Mutating a minibinder, one variant at a time

The target is a ubiquinol-cytochrome c chaperone domain-containing protein from an Alphaproteobacteria bacterium.

Target sequence: MFLSSLFRPSKLKADARTIYDAAVSQARTPDFYAQRSVPDTVDGRFDMIVLHVWLVLAHIRKAPDALQRQSGKLGQAIFDYMILDFDRNVRQIGISDVRVGKHMKAMAKAFYGRLDAYDTAIEAATLEDALKRNVFGKVDIDLETLDIQSKFLADYVRKQADFLGEQGYEPLLDGKIAFLGEIVKKSR

Starting binder: MEIFFLKDFEGKRFMKARAIPVDDYVYLIIYIKKGDSPDIYVYRIDKKDFSEEIVKEILEKVLKR

Computed backbone of the complex, before any changes:
Amino acid sequence: MFLSSLFRPSKLKADARTIYDAAVSQARTPDFYAQRSVPDTVDGRFDMIVLHVWLVLAHIRKAPDALQRQSGKLGQAIFDYMILDFDRNVRQIGISDVRVGKHMKAMAKAFYGRLDAYDTAIEAATLEDALKRNVFGKVDIDLETLDIQSKFLADYVRKQADFLGEQGYEPLLDGKIAFLGEIVKKSR
Amino acid sequence: MEIFFLKDFEGKRFMKARAIPVDDYVYLIIYIKKGDSPDIYVYRIDKKDFSEEIVKEILEKVLKR
């Protein structure tokens, strides 16, 4: 009974996959890497995926009391699917079976650390500093460029949070989400 | 999925455990209270070996640390 319920397909799992895939698709927007100095590396792509998953989870947590149980289950399902995606990524880059557990632990710890950092930073209006550390921390760029790119990304994050807020919660609880598509071009 | 058969282990140190199936494996994630944020332990367990008994054994070892 326990094992059968663990492996059973569900609409909740399918909705979580759809939402996660949308977050990944947005995180892979070429302009981040071509124009905004995000490293086009495994680590840079991970950081952008985590940022977008955080945007979704932060929005989900604001759901009204009547939707909190349903929203909580969806957030957990999104996290579970992300772990599946991390496992596939680890295998694609050739991590040996004996080291997979250690690598997955490191990725999960990095994810939770970033969630905490972004939660703190958005409340304290210090997103720029958190993004400098978590997205641009390993990038060899000058301080002026770092300031410009971190401010741009922080403004992007704030706009996406507002846009998610405008969508409410019912579409998300039915597996539907949209992000703002424009990164660079919009008259600002 | 949160593991519910571990309620006897609930206390100040143990927070929760989640089981996440991936292909032929299950990732067991154990959350331990550590100040303001959890410490986590991640185990990869072959699906064929995954059982309530294995999960309890692993949790007992984590709690002895």
């Amino acid at each position: 009974m326990f094992l059968s319920s663990l492996f059973r397909p569900s609409k909740l799992k399918a909705d979580a996959r759809t939402i996660y895939d949308a977050a990944v698709s947005q995180a892979r927007t070429p302009d981040f890497y071509a124009q905004r100095s995000v490293p086009d590396t495994v680590d840079g792509r991970f950081d952008m995926i985590v940022l977008h998953v955080w945007l979704v989870l932060a929005h989900i947590r604001k759901a009204p009391d009547a939707l909190q149980r349903q929203s909580g289950k969806l957030g957990q399902a999104i996290f579970d699917y992300m772990i599946l995606d991390f496992d596939r990524n680890v295998r694609q880059i050739g991590i040996s079976d004996v080291r997979v557990g250690k690598h997955m632990k490191a990725m999960a710890k990095a994810f939770y650390g970033r969630l905490d950092a972004y939660d703190t930073a958005i409340e304290a209006a210090t997103l720029e500093d958190a993004l400098k550390r978590n997205v641009f921390g390993k990038v060899d760029i000058d301080l002026e460029t770092l300031d410009i790119q971190s401010k741009f990304l922080a403004d992007y994050v704030r706009k996406q949070a507002d846009f998610l807020g405008e969508q409410g919660y019912e579409p998300l609880l039915d597996g539907k989400i949209a992000f703002l598509g424009e990164i660079v071009k919009k008259s600002r | 999925m949160e593991i519910f058969f571990l309620k006897d282990f609930e206390g100040k140190r143990f927070m929760k455990a989640r089981a996440i199936p991936v292909d032929d494996y299950v990732y067991l994630i154990i959350y331990i209270k550590k100040g303001d944020s959890p410490d986590i332990y991640v185990y990869r367990i072959d699906k064929k070996d995954f059982s309530e008994e294995i999960v309890k054994e692993i949790l007992e070892k984590v709690l002895k640390r």

Every structure here is predicted, and the effect of each mutation is inferred from how a model rates the interface, not from measurement.

Q: What happens when the starting binder, our first parent, takes the loop mutations M1L/K47W/F50M?

A: The variant ranks worse. Neither it nor the parent can be placed reliably on the target, so contacts cannot explain the drop.

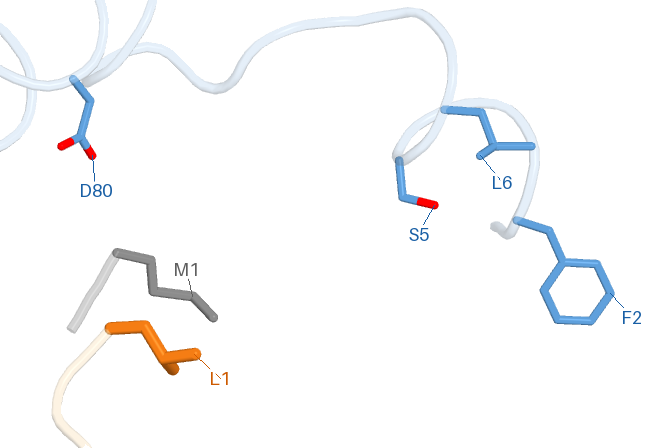
M1L near target F2, S5, L6 and D80, with the old side chain gray, the new one orange and target residues blue. Each close-up shows one of several predicted models, with close polar atoms joined by dashes; some don't hold up in repeat predictions, and the text doesn't count them.

Q: What about M1G/D23F, also in the binder's loops?

A: This too ranks worse. One side chain disappears and an acid becomes aromatic, but the binder's position remains uncertain and offers no explanation.

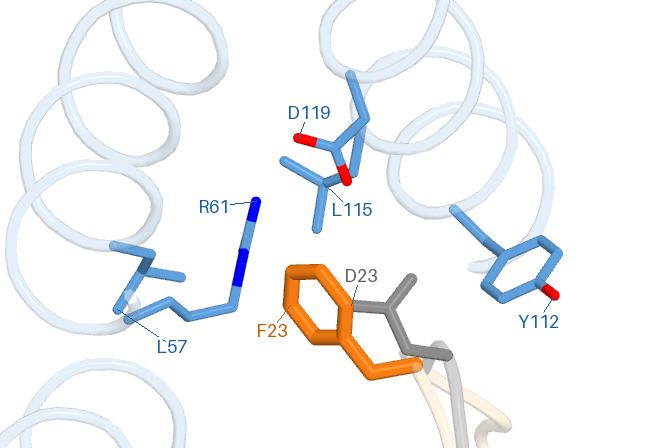
D23F near target Y112, L115 and D119, with the old binder laid onto the new pose.

Q: How does D8E/Y31R/I40V fare, changing a loop and the second and third strands?

A: It ranks far better and becomes the parent. A well-defined complex appears. Binder R31 lies against target Y112 and forms a salt bridge with target D116, while binder V40 nestles against target A108, K109 and Y112. Binder E8 makes no consistent contact. Arginine plausibly suits an aromatic ring beside an acid, and valine a tight space, though no mutation is isolated.

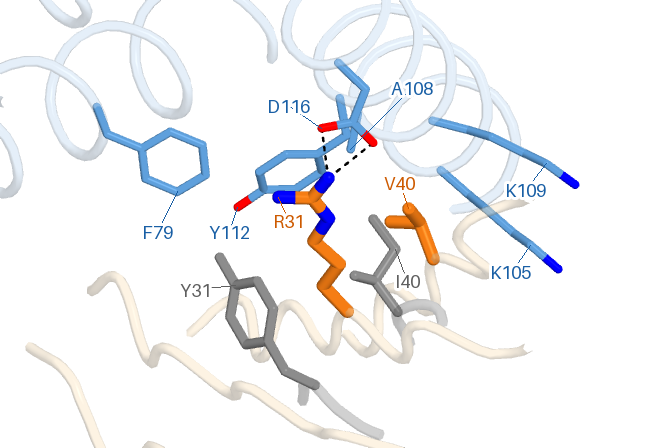
I40V and Y31R with target A108, K109, Y112 and D116.

Q: Where does I20R/R31K/V40M, one mutation in each strand, leave us?

A: Far worse in the ranking, with no dependable placement. In the parent, binder I20 touches target D80 and I83, while binder R31 and V40 share target Y112. Burying a charge at 20 or lengthening the side chain at 40 could disturb that fit.

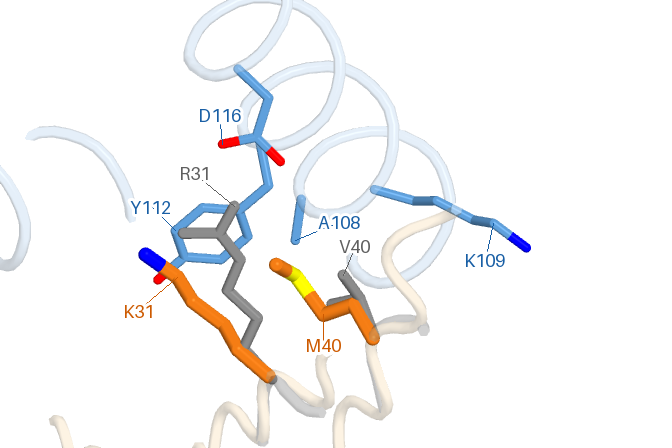
V40M and R31K on the parent's pose, with target A108, K109, Y112 and D116.

Q: What if two strand valines change, as in V22N/V42I?

A: The variant ranks far worse, and its pose becomes uncertain. Binder V22 had rested against target L84 and D87, and binder V42 against target M104 and K105. Asparagine is a polar partner for a leucine, and isoleucine adds bulk, so either might be responsible.

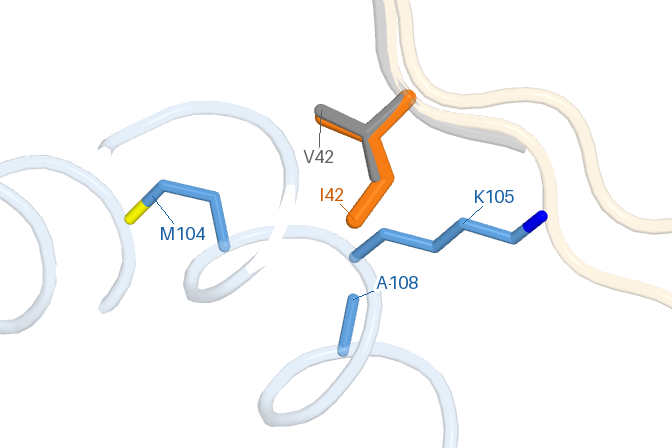
V42I on the parent's pose, with target M104, K105 and A108.

Q: And R18S/V22A/Y27P, in the first two strands?

A: It ranks far worse, again without a settled complex. In the parent, binder R18 touches target Q76 and F79 and pairs with D80. Binder Y27 lies against target I83, D87 and M104 and hydrogen bonds to D87. All three replacements are smaller, and proline, lacking a backbone NH, may also disrupt the strand.

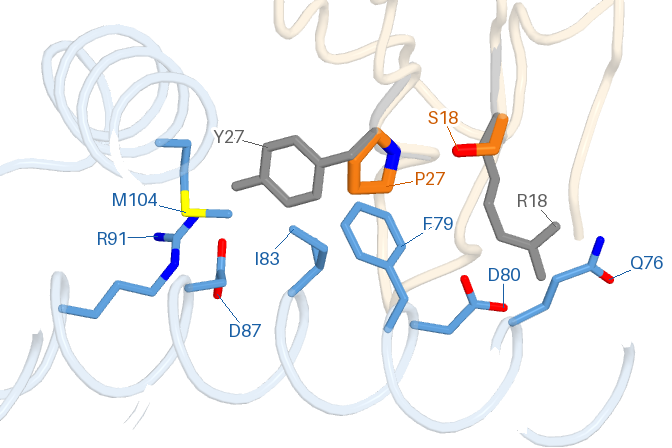
Y27P and R18S on the parent's pose, with target Q76, F79, D80, I83, D87 and M104.

Q: How does the third strand respond to P38Q/V40W/V42Y?

A: The ranking is far worse, and the model cannot seat the binder confidently. Binder P38 only grazed target D116, but the valines sat against the target helix running from M104 to Y112. Large rings probably cannot fit in their place.

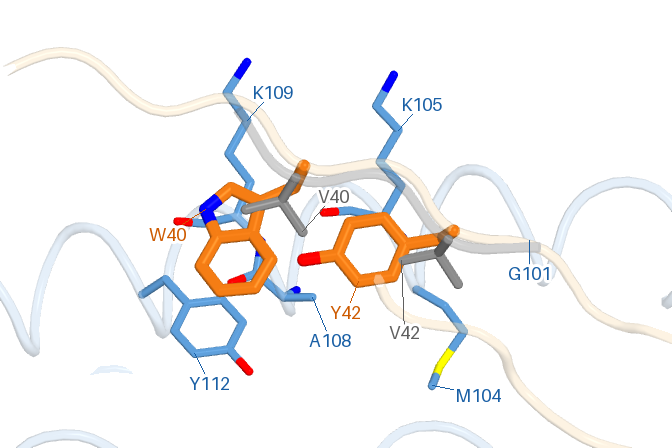
V40W and V42Y on the parent's pose, with target M104, K105, A108, K109 and Y112.

Q: What does R18T/I29M do in the first two strands?

A: It ranks worse. Binder T18 hydrogen bonds to target Q76 and still touches F79, but the salt bridge to D80 goes. Binder M29 keeps the isoleucine's contacts with target F79 and I83 and reaches A108. Elsewhere, binder V55 meets target F2, while binder Y27 leaves target I83. The gains apparently do not offset the losses.

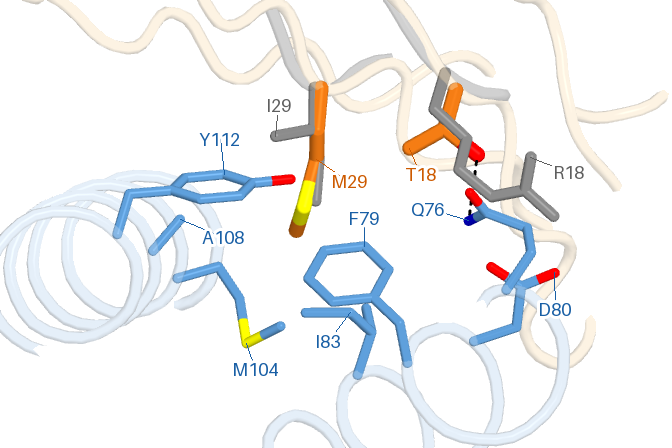
R18T and I29M with target Q76, F79, D80, I83 and A108.

Q: What comes of I20V/P38L, in the first and third strands?

A: This variant ranks better and is the new parent. Binder V20 retains target D80 and I83 and adds F79, while binder L38 reaches target Y112, which binder V40 now leaves. The salt bridge to target D116 passes from binder R31 to K33. Better nonpolar packing against the target's rings may explain the gain.

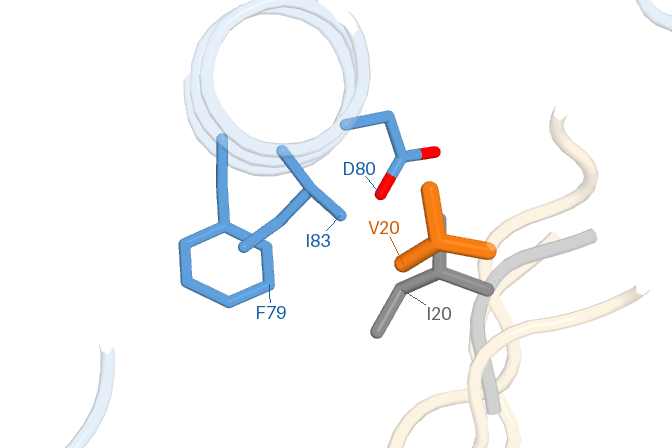
I20V with target F79, D80 and I83.

Q: What about L38T/V42Y/V55W, spanning the third strand and the helix?

A: It ranks far worse, with no trustworthy pose. Binder L38 had touched target Y112, whereas binder V55 had no lasting contact. This is another drop involving tyrosine at binder 42, consistent with crowding at target M104 and K105, though not proof of it.

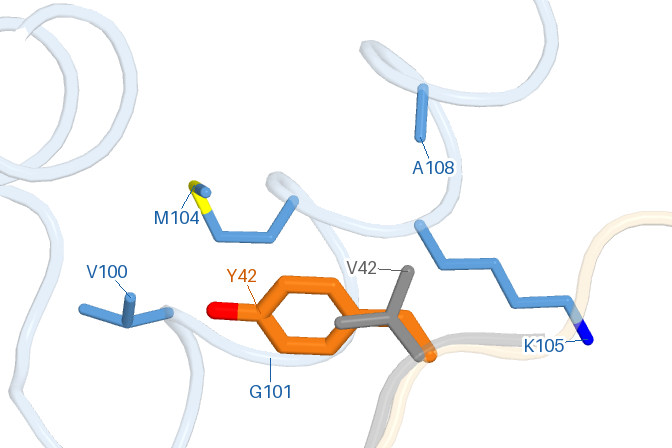
V42Y on the parent's pose, with target G101, M104, K105 and A108.

Q: How does Y27F/R31K, in the second strand, compare?

A: Worse than the parent. Binder K31 still touches target Y112. Binder F27 stays against target D87 and M104 and trades I83 for V100, but without a hydroxyl it cannot hydrogen bond to D87. That loss is a plausible cause.

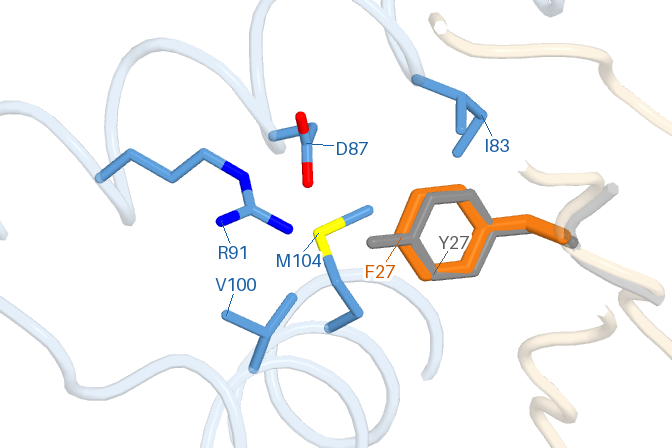
Y27F with target I83, D87, V100 and M104.

Q: What follows from E2D/Y27T/R44L, across a loop and two strands?

A: A worse ranking. Binder T27 retains only target I83. Binder R44 had bonded to both the side chain and backbone of target D97, despite sitting near the positive R91; leucine instead touches target V100 and G101. Binder Y25 settles against target R91, binder V20 loses target F79, and binder position 2 stays unengaged. The new nonpolar contacts seem a poor exchange for the polar bonds.

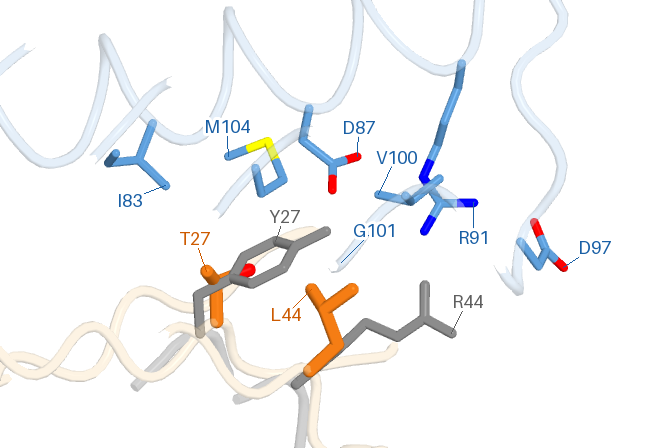
Y27T and R44L with target I83, D87, D97, V100, G101 and M104.

Q: And M1I/R44M, at the binder's first residue and in its third strand?

A: The variant ranks far worse and has no reliable placement. Binder M1 made no consistent contact, so suspicion falls on position 44, where methionine, like leucine, cannot form a salt bridge with target D97.

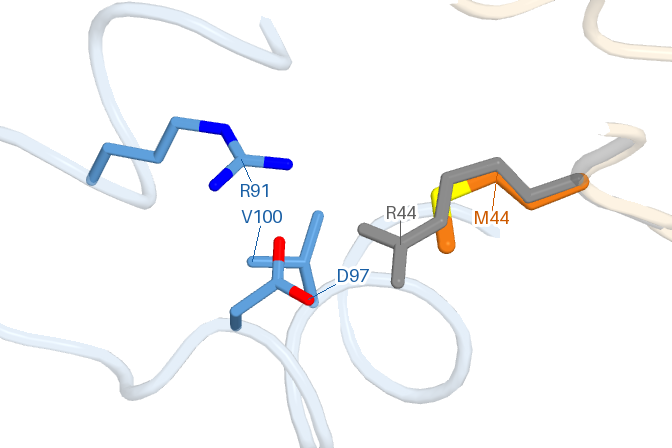
R44M on the parent's pose, with target R91, D97 and V100.

Q: What happens with L6S/K12P/Y25D, in the opening loop and second strand?

A: It ranks better and takes over as parent. Binder S6 hydrogen bonds to target D80, where leucine had no stable contact, and binder position 12 remains unengaged. Binder Y25 had hydrogen bonded to target D87 and R91; aspartate forms a salt bridge with R91 but sits near the like-charged D87. Binder K33 now also lies against target D116, and binder V40 regains target Y112. Together these gains may outweigh the repulsion.

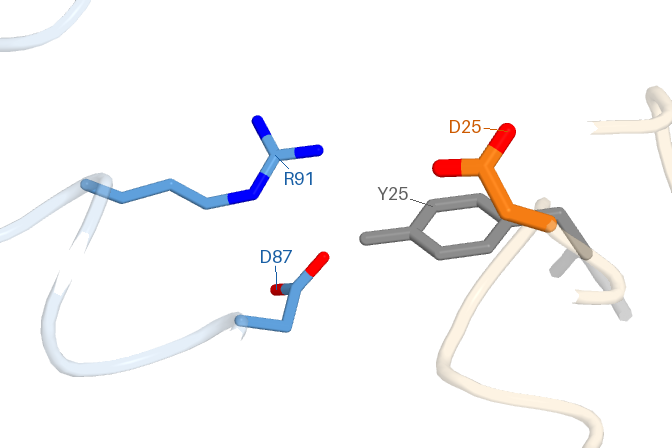
Y25D with target D87 and R91.

Q: Does E2K/F5E, in the opening loop, change the ranking?

A: It ranks about the same, so the parent stays. Neither binder position had a regular partner. Binder E5 now forms a salt bridge with target K13, while binder K33 packs less against target D116. An exposed salt bridge may add little because water competes for both charges.

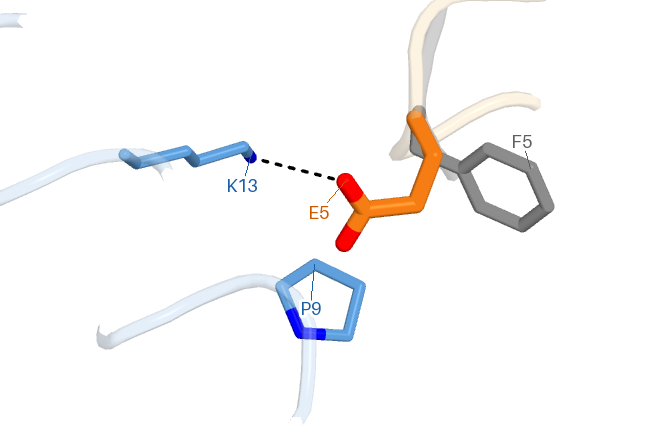
F5E with target P9 and K13.

Q: How does E8A/Y27H/V42L fare, in a loop and two strands?

A: It ranks far worse. Binder A8 loses the hydrogen bond and packing that E8 makes with target Q76 in this parent. Binder H27 still hydrogen bonds to target D87 but leaves I83 and M104, suggesting that the bond alone is insufficient. Binder L42 adds target G101 to M104 and K105. Among other shifts, binder V40 loses target Y112, and binder D25 moves from target D87 toward another acid, D97.

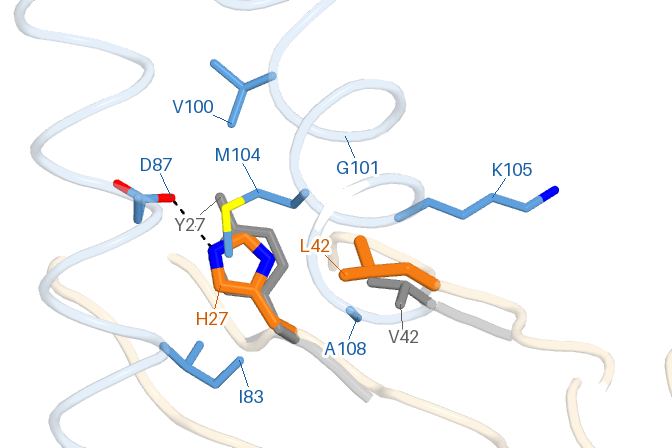
Y27H and V42L with target I83, D87, G101, M104 and K105.

Q: What about R18W/V20L/Y27L, in the first two strands?

A: The ranking is far worse, and the pose is in doubt. Binder R18 and V20 had adjoined target D80, with binder V20 and Y27 sharing target I83. The replacements cannot make the salt bridge to target D80 or the hydrogen bond to D87, and extra bulk at 18 and 20 may compound this.

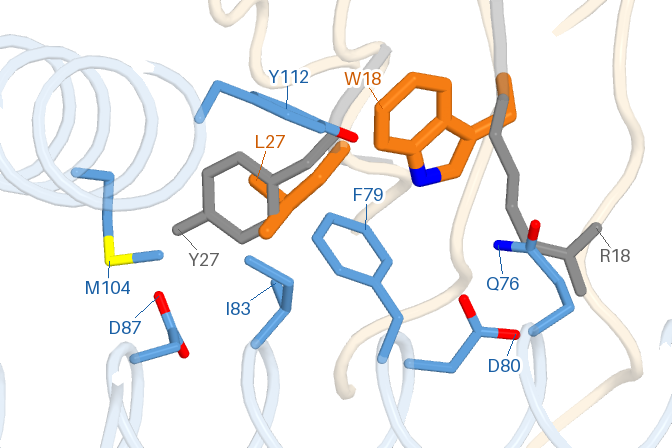
R18W and Y27L on the parent's pose, with target Q76, F79, D80, I83, D87 and M104.

Q: What does R18N/D25E do in those same strands?

A: The ranking holds about level, and the parent stays. Binder N18 gives up target Q76 and D80 but keeps F79 and hydrogen bonds to Y112. Binder E25 loses the salt bridge to target R91 and approaches the like-charged D97. Binder S6 releases target D80, while binder V26 meets target L6 and binder F50 meets target F2 and L3. These new contacts may compensate, so neither lost salt bridge looks indispensable.

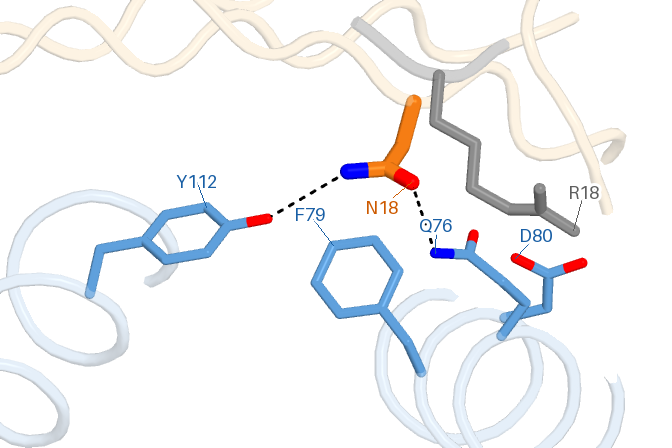
R18N with target Q76, F79, D80 and Y112.

The best design overall carries L6S/D8E/K12P/I20V/Y25D/Y31R/P38L/I40V. It ranks far better than the start and has a confidently predicted interface.

Final binder: MEIFFSKEFEGPRFMKARAVPVDDDVYLIIRIKKGDSLDVYVYRIDKKDFSEEIVKEILEKVLKR

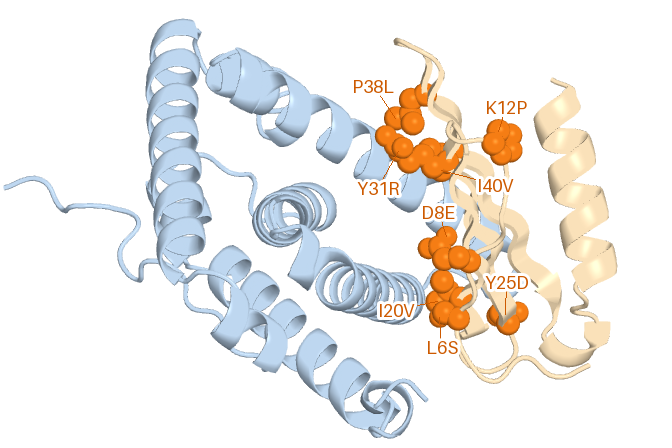
The final complex, with the target pale blue, the binder pale orange and side chains that differ from the start as orange spheres.

What does this target want? The predictions favor binder strands laid across its helices, with compact nonpolar side chains in the middle. Valines at binder 20 and 22 and isoleucine at 29 cover target F79, I83 and L84, while valines at 40 and 42 fit against target M104, K105, A108 and K109. Tyrosine at binder 27 supplies both a ring for target I83 and M104 and a hydroxyl for D87. Leucine at binder 38 and arginine at 31 lie against target Y112.

Around that core, the predictions favor complementary polar groups: binder R44 for target D97, K33 for D116, S6 and R18 for D80, E8 for Q76, and D25 for R91. Binder positions 18 and 25 show some latitude, and D23 and D25 remain near target D87 despite their like charge.

The predictions argue against enlarging the binder's valines at 20, 40 and 42, shrinking or adding polarity at 22, replacing Y27, or making 44 nonpolar. Because every variant combines mutations, these preferences are inferences from the overall pattern.